# Mutating a minibinder against a PsbP C-terminal domain-containing protein

The target is a PsbP C-terminal domain-containing protein from *Nocardioides gansuensis*.

Target sequence: MAATAACVVLLGGCTSGGADGPPAGVPGGETATTEADSVAPTSEPNEGTPSVEPADGKLYEMESSRFRLPKKWYVTSGSASGQMAAYALPSLTMTARDWPDLASETEYMAAETLKERQKGGKYRRVEDIELPICSAYQIVGHNRADDEYEIVVGCTARGRQYHYSFATGEGGDEVIRPVMESIFASMEWD

Starting binder: LKRGNVTREEAIEYLAILRELFEEHGQLPEYERRSRFLERNGISYQVQYEFFLDQYEDMLASQ

Co-folded model of the target and the binder:
Amino acid sequence: MAATAACVVLLGGCTSGGADGPPAGVPGGETATTEADSVAPTSEPNEGTPSVEPADGKLYEMESSRFRLPKKWYVTSGSASGQMAAYALPSLTMTARDWPDLASETEYMAAETLKERQKGGKYRRVEDIELPICSAYQIVGHNRADDEYEIVVGCTARGRQYHYSFATGEGGDEVIRPVMESIFASMEWD
Amino acid sequence: LKRGNVTREEAIEYLAILRELFEEHGQLPEYERRSRFLERNGISYQVQYEFFLDQYEDMLASQ
Repeated sequence: MAATAACVVLLGGCTSGGADGPPAGVPGGETATTEADSVAPTSEPNEGTPSVEPADGKLYEMESSRFRLPKKWYVTSGSASGQMAAYALPSLTMTARDWPDLASETEYMAAETLKERQKGGKYRRVEDIELPICSAYQIVGHNRADDEYEIVVGCTARGRQYHYSFATGEGGDEVIRPVMESIFASMEWD
Repeated sequence: LKRGNVTREEAIEYLAILRELFEEHGQLPEYERRSRFLERNGISYQVQYEFFLDQYEDMLASQ
């Protein structure tokens, strides 16, 4: 189970046909020297290339999981109920939840979360994120009232609910996604 | 403002005080944005209090 971190990072991008690029065309337009050799399966950037280094700042312990935040992040000093919040200047905020839940299923959580977020913004569900413990839903969108971009990731597994959300008031996906991926790359689940 | 175990009702009261303190430091827009983000993610008032108290103390320490 040691390969977990690499799969968490950029797993969503590894769906490309990679090895079958342009040479799939007919050799007829090319001389006989257009061998498939030109299709050297360049390592899929999403699978064979390290995409994001794991976050290496403060370690945060939750009830059944732990992760690191990037440097210059501030995090609550304690957790009251298997929840936490953290932030980085100028406008990055994160929450996490890790607590018992025997009743909910991942797809139910995804549908209810999307429905609730769509009440206040333009949100859509995108490709799931593969975590070591689950295939987690991913919802992205923009909250209109606060003019902020948000990514929500969650699942249920092993009788527990895991929920992670990230928002930025400045910029968008390009600001959050590397940070989120670095945190997930550092994350361990019991 | 107290550190440590606070009740839900104390957290609500202390959050109102923190909101005023953030406003006095010119940080009300960020406070309210973060507050609404925490609220829509179902974060308890006690955790919200810890979050904003820590943030406020960091602001003071960087003075």

All structures and binding outcomes here come from computation, not from experiment.

## 1. Ile43Phe, Glu50Asp

Ile43, in a binder loop, rests against target Gln83 and Thr95, while Glu50 in helix 3 meets target Thr76. These mutations likely make a far poorer binder than the starting design, which remains the working design. No reliable complex emerges. Phenylalanine may crowd the loop, but neither mutation is tested alone.

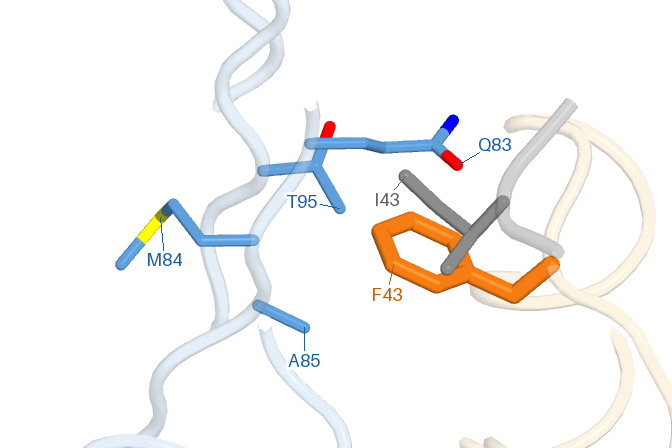
Ile43Phe near target Gln83 and Thr95, with the old side chain gray, the new one orange and target residues blue. Dashes in these pictures mark polar contacts in a single prediction; the text goes by what most predictions agree on, which may be fewer bonds.

## 2. Glu30Val, Asp54Glu

The binder's Glu30 (helix 2) grazes target Pro90 and Ser91, and its Asp54 (helix 3) hydrogen-bonds to the target's Ser77 backbone. This mutant loses much of its predicted affinity. Its placement is uncertain, so contacts cannot explain the loss.

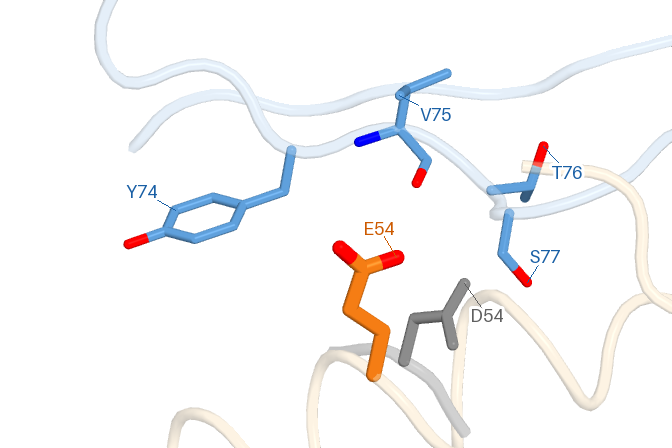
Asp54Glu, overlaid on the earlier pose, near target Thr76 and Ser77.

## 3. Arg33Ile, Leu38Met

In binder helix 2, Arg33 forms a salt bridge with target Glu148 and a hydrogen bond to the Ser91 backbone, while Leu38 touches target Ala85. Should these mutations be adopted, the target is expected to be held far more weakly. No convincing binding mode appears, plausibly in part because isoleucine can make neither polar interaction.

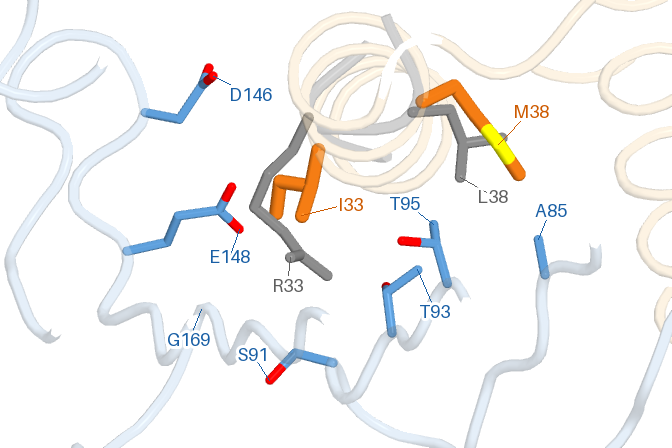
Arg33Ile and Leu38Met, overlaid on the earlier pose, near target Ala85, Ser91 and Glu148.

## 4. Glu30Asp, Gln46Glu, Gln55Asn

Binder Glu30 skims target Pro90 and Ser91. In helix 3, Gln46 has no lasting partner and Gln55 leans on target Tyr87. The mutant is predicted to bind far less tightly than the working design. With no dependable pose, the cause stays open.

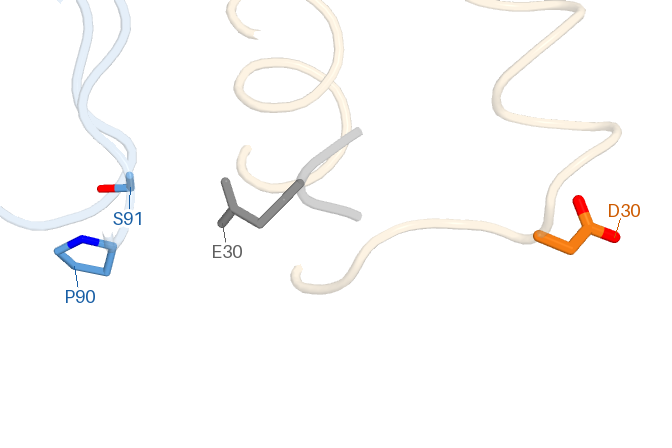
Glu30Asp, overlaid on the earlier pose, near target Pro90 and Ser91.

## 5. Arg36His, Phe37Leu, Arg40Glu

In binder helix 2, Arg36 pairs with target Asp146, and Arg40 with target Asp146, Glu148 and Glu150. Phe37 covers the target's strands around Thr93, Thr95 and Ala167. Predicted affinity decreases sharply, and the binder finds no clear seat. Glutamate probably repels the acidic patch, and leucine may cover the strands poorly.

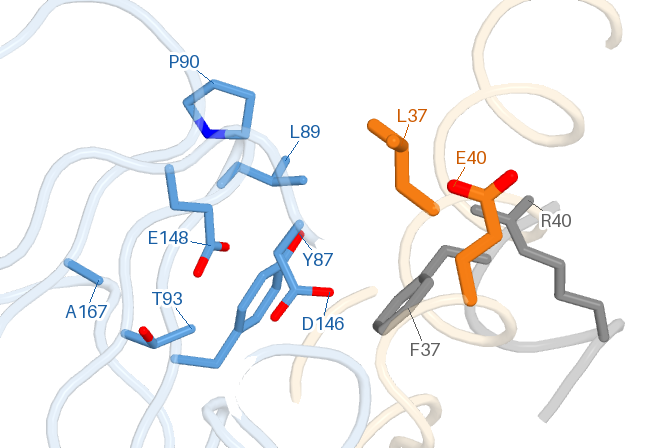
Phe37Leu and Arg40Glu, with target Thr93, Asp146, Glu148 and Ala167.

## 6. Ile43Val, Gln55Met, Asp58Leu

Binder Ile43 contacts target Gln83 and Thr95. In helix 3, Gln55 and Asp58 lie against target Tyr87 and Tyr74, respectively. The mutant is predicted to be a better binder and becomes the working design.

All three new side chains keep those partners, though binder Arg40 loses its salt bridge to target Asp146. Nonpolar methionine and leucine probably suit the tyrosine rings better than an amide and a carboxylate, but no single mutation can be credited.

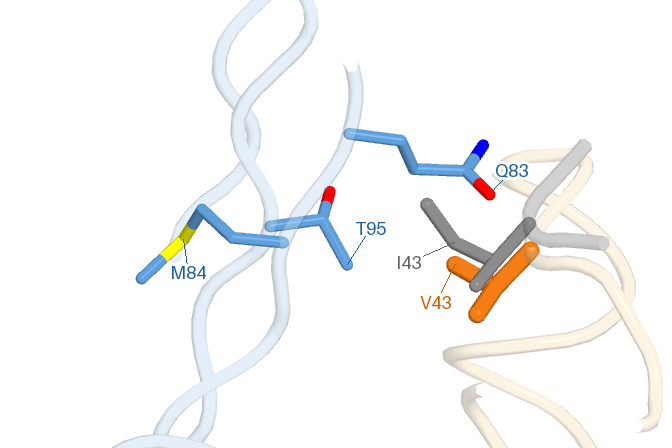
Ile43Val near target Gln83, Met84 and Thr95.

## 7. Glu50Asp, Asp54Asn

Binder Glu50 touches target Thr76, and binder Asp54 hydrogen-bonds to target Ser77. This mutant gains predicted affinity, and both mutations are carried forward.

Asp50 stays against Thr76 and adds a backbone hydrogen bond, while binder Phe51 leaves that threonine. Asn54 bonds to target Tyr87 instead of Ser77. The rearranged bonds may explain the gain. Glu50Asp also appears in mutant 1, which casts suspicion on Ile43Phe there.

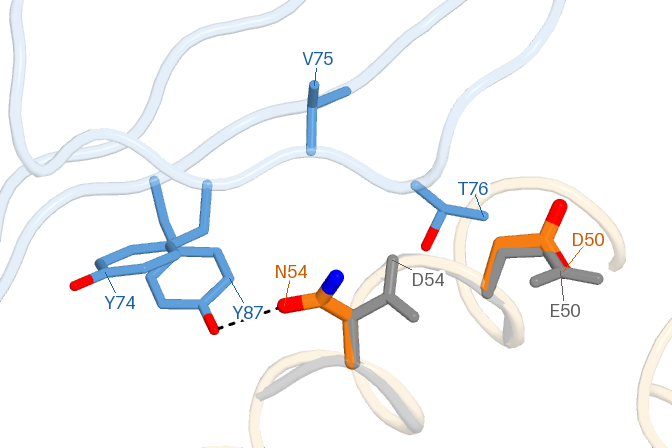
Glu50Asp and Asp54Asn near target Thr76 and Tyr87, with the old binder overlaid on the new pose.

## 8. Arg8Tyr, Arg34Leu, Asn41Ser

Binder Arg8, in helix 1, makes no persistent contact. In helix 2, Arg34 hydrogen-bonds to target Thr93 and the Pro90 and Leu92 backbones, and Asn41 to target Arg117, Glu150 and His163. With these mutations, the target is predicted to be held much more weakly.

Tyr8 stays unengaged, and Leu34 only brushes Thr93. Ser41 keeps target Thr95 and a backbone bond to Arg97, but loses those other partners. Removing both hydrogen-bond networks is the likely cause.

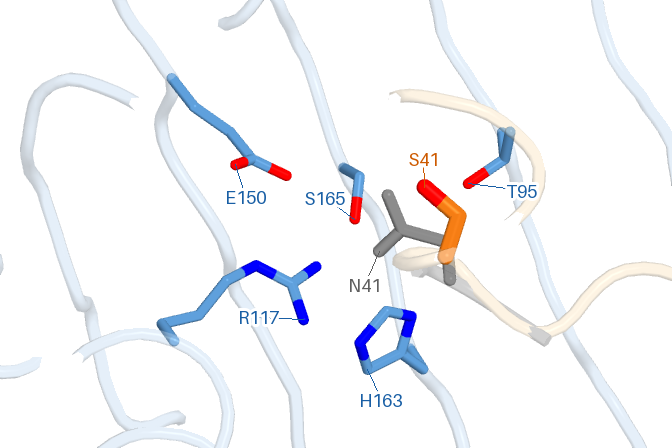
Asn41Ser near target Thr95, Arg117, Glu150 and His163.

## 9. Arg36Tyr, Arg40Gln, Gln46Glu

In the binder, Arg36 pairs with target Asp146, Arg40 pairs with target Glu148 and Glu150, and Gln46 is free. The mutant is computed to bind far less tightly and has no trustworthy pose. Losing two positive charges probably weakens attraction to the acidic patch.

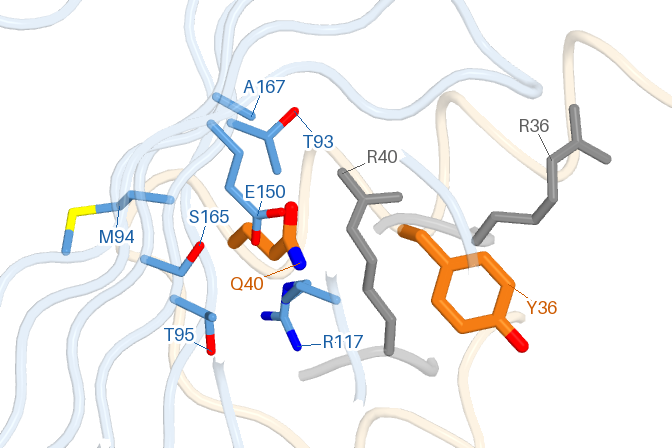
Arg40Gln and Arg36Tyr, overlaid on the earlier pose, with target Arg117 and Glu150.

## 10. Arg34Tyr, Val43Gln, Asn54Phe

The binder's Arg34 bonds around target Pro90, its Val43 meets target Gln83 and Thr95, and its Asn54 bonds to target Tyr87. Modelled affinity falls steeply relative to the working design.

Tyr34 merely rests on target Thr93, Gln43 keeps valine's partners, and Phe54 disengages. Binder Asn41 also loses its bond to target His163. The rings apparently cannot make up for the missing hydrogen bonds.

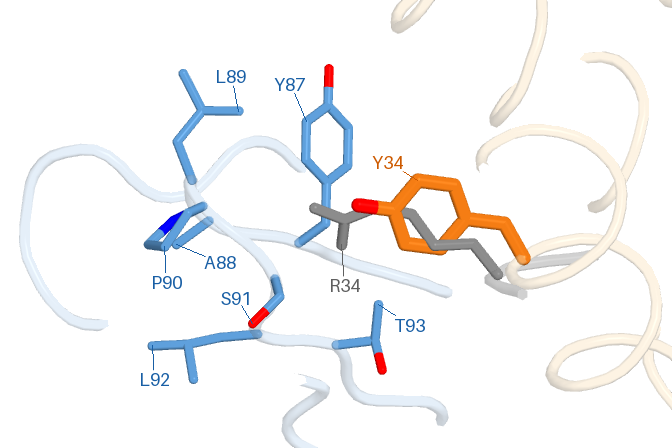
Arg34Tyr near target Pro90, Leu92 and Thr93.

## 11. Leu38Ile, Leu58Met

Binder Leu38 lightly touches target Ala85, Thr93 and Thr95, while binder Leu58 sits against target Tyr74 and Tyr87. These mutations give a predicted far poorer binder. No credible complex is available to explain why such conservative changes cost so much.

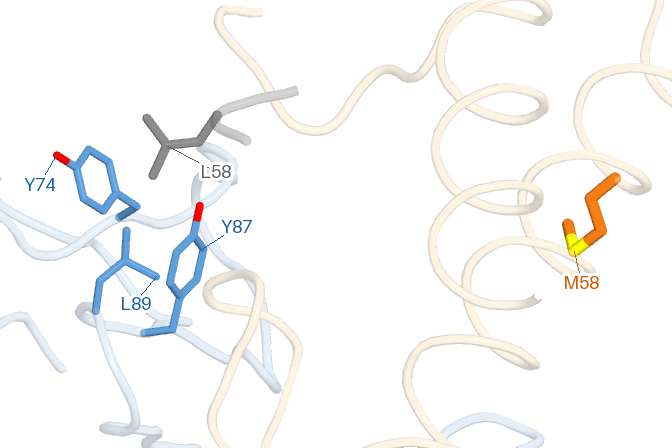
Leu58Met, overlaid on the earlier pose, near target Tyr74 and Tyr87.

## 12. Glu30Trp, Glu39Val

In binder helix 2, Glu30 just reaches target Pro90 and Ser91, and Glu39 has no regular partner. The mutant loses predicted affinity.

Trp30 settles on target Tyr87, Val39 stays free, and the binder shifts. Its Arg34 and Arg40 gain salt bridges, but its Arg33 loses hold of target Ser91 and no longer packs against Glu148. The bulky indole may draw the binder into a less favorable position.

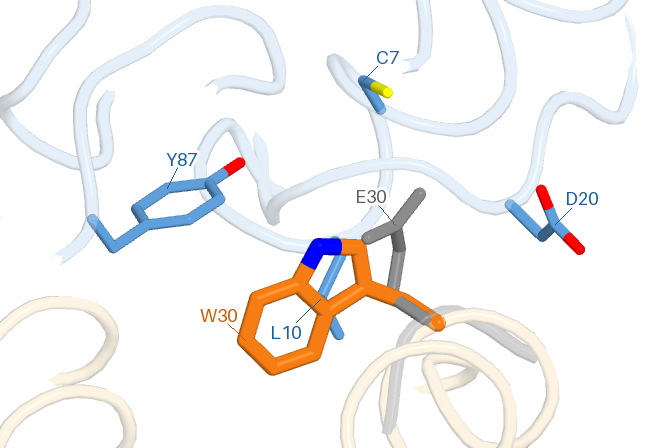
Glu30Trp with target Asp20 and Tyr87, the old binder overlaid on the new pose.

## 13. Arg8Gln, Tyr45Phe

Neither binder Arg8 nor Tyr45, in helix 3, consistently touches the target. With these mutations, the target is expected to be held about equally tightly, and the working design is unchanged. Binder Asn41 loses contact with target Thr95, but both new residues stay off the interface, which probably explains the tolerance.

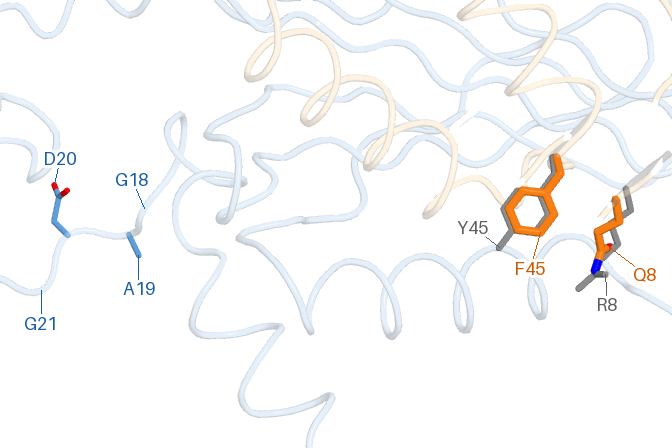
Tyr45Phe and Arg8Gln, with target Gly18 through Gly21.

## 14. Phe37Glu, Leu38Ile, Arg40Thr

The binder's Phe37 spans the target's strands, its Leu38 grazes them, and its Arg40 pairs with target Glu148 and Glu150. This mutant is predicted to bind far less tightly, with no well-defined pose. Replacing a ring with a carboxylate beside those acids, while removing a positive charge, probably spoils both packing and electrostatics.

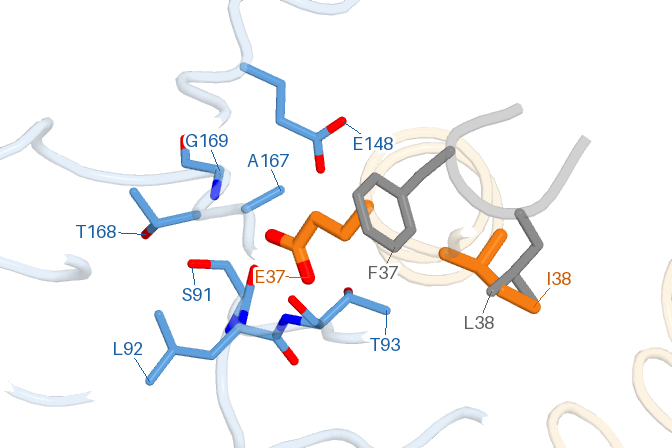
Phe37Glu and Leu38Ile, overlaid on the earlier pose, near target Thr93, Glu148 and Ala167.

## 15. Phe37Arg, Gly42Met, Gln46Tyr

In the binder, Phe37 covers the target's strands, loop residue Gly42 makes a backbone hydrogen bond to target Gln83, and Gln46 is unengaged. Computed affinity decreases greatly, and the pose is unresolved. Arginine may replace the ring poorly, and the loop may need glycine's flexibility.

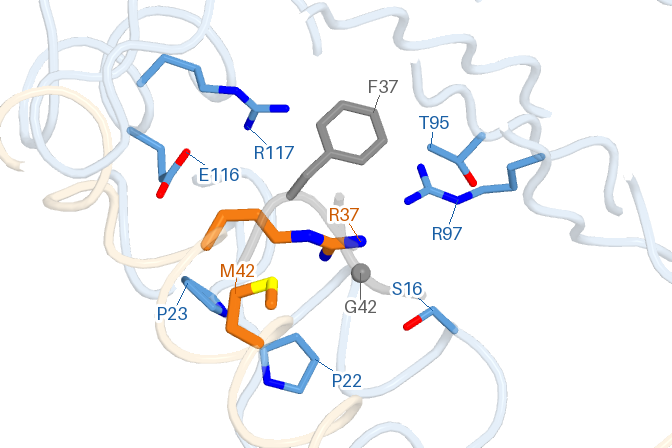
Phe37Arg and Gly42Met, overlaid on the earlier pose, with target Thr95, Arg97 and Arg117.

## What this target wants

The best design is mutant 7, carrying Ile43Val, Glu50Asp, Asp54Asn, Gln55Met and Asp58Leu. It is predicted to bind far better than the start.

Final sequence: LKRGNVTREEAIEYLAILRELFEEHGQLPEYERRSRFLERNGVSYQVQYDFFLNMYELMLASQ

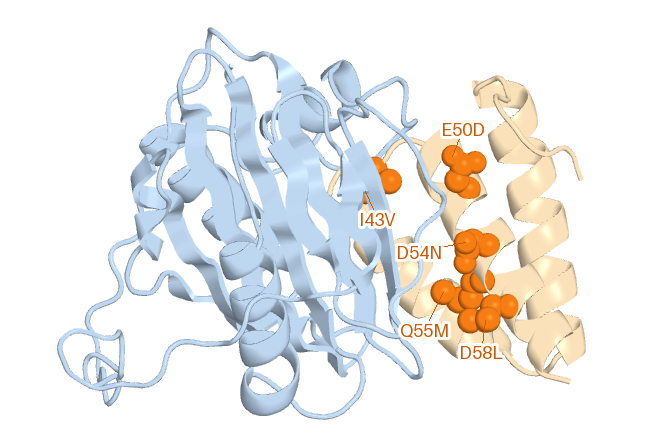
The final complex, with the target pale blue, the binder pale orange and side chains that differ from the start as orange spheres.

In binder helix 2, the predictions favor an aromatic Phe37 on the target's strands, with arginines at 33, 36 and 40 facing target Asp146, Glu148 and Glu150. Binder Arg34 and Asn41 supply hydrogen bonds, and the following loop fares best with Gly42 and a compact Val43.

In helix 3, they favor short polar residues at 50 and 54, against target Thr76 and Tyr87. Nonpolar residues at 55 and 58 join binder Phe51 on the surface around target Tyr74 and Tyr87.

They disfavor removing the helix 2 arginines, placing acids near the acidic patch, replacing binder Phe37 or Leu38, and adding bulk at 30, 43 or 54. Every mutant combines several mutations, so these preferences for individual positions remain inferences.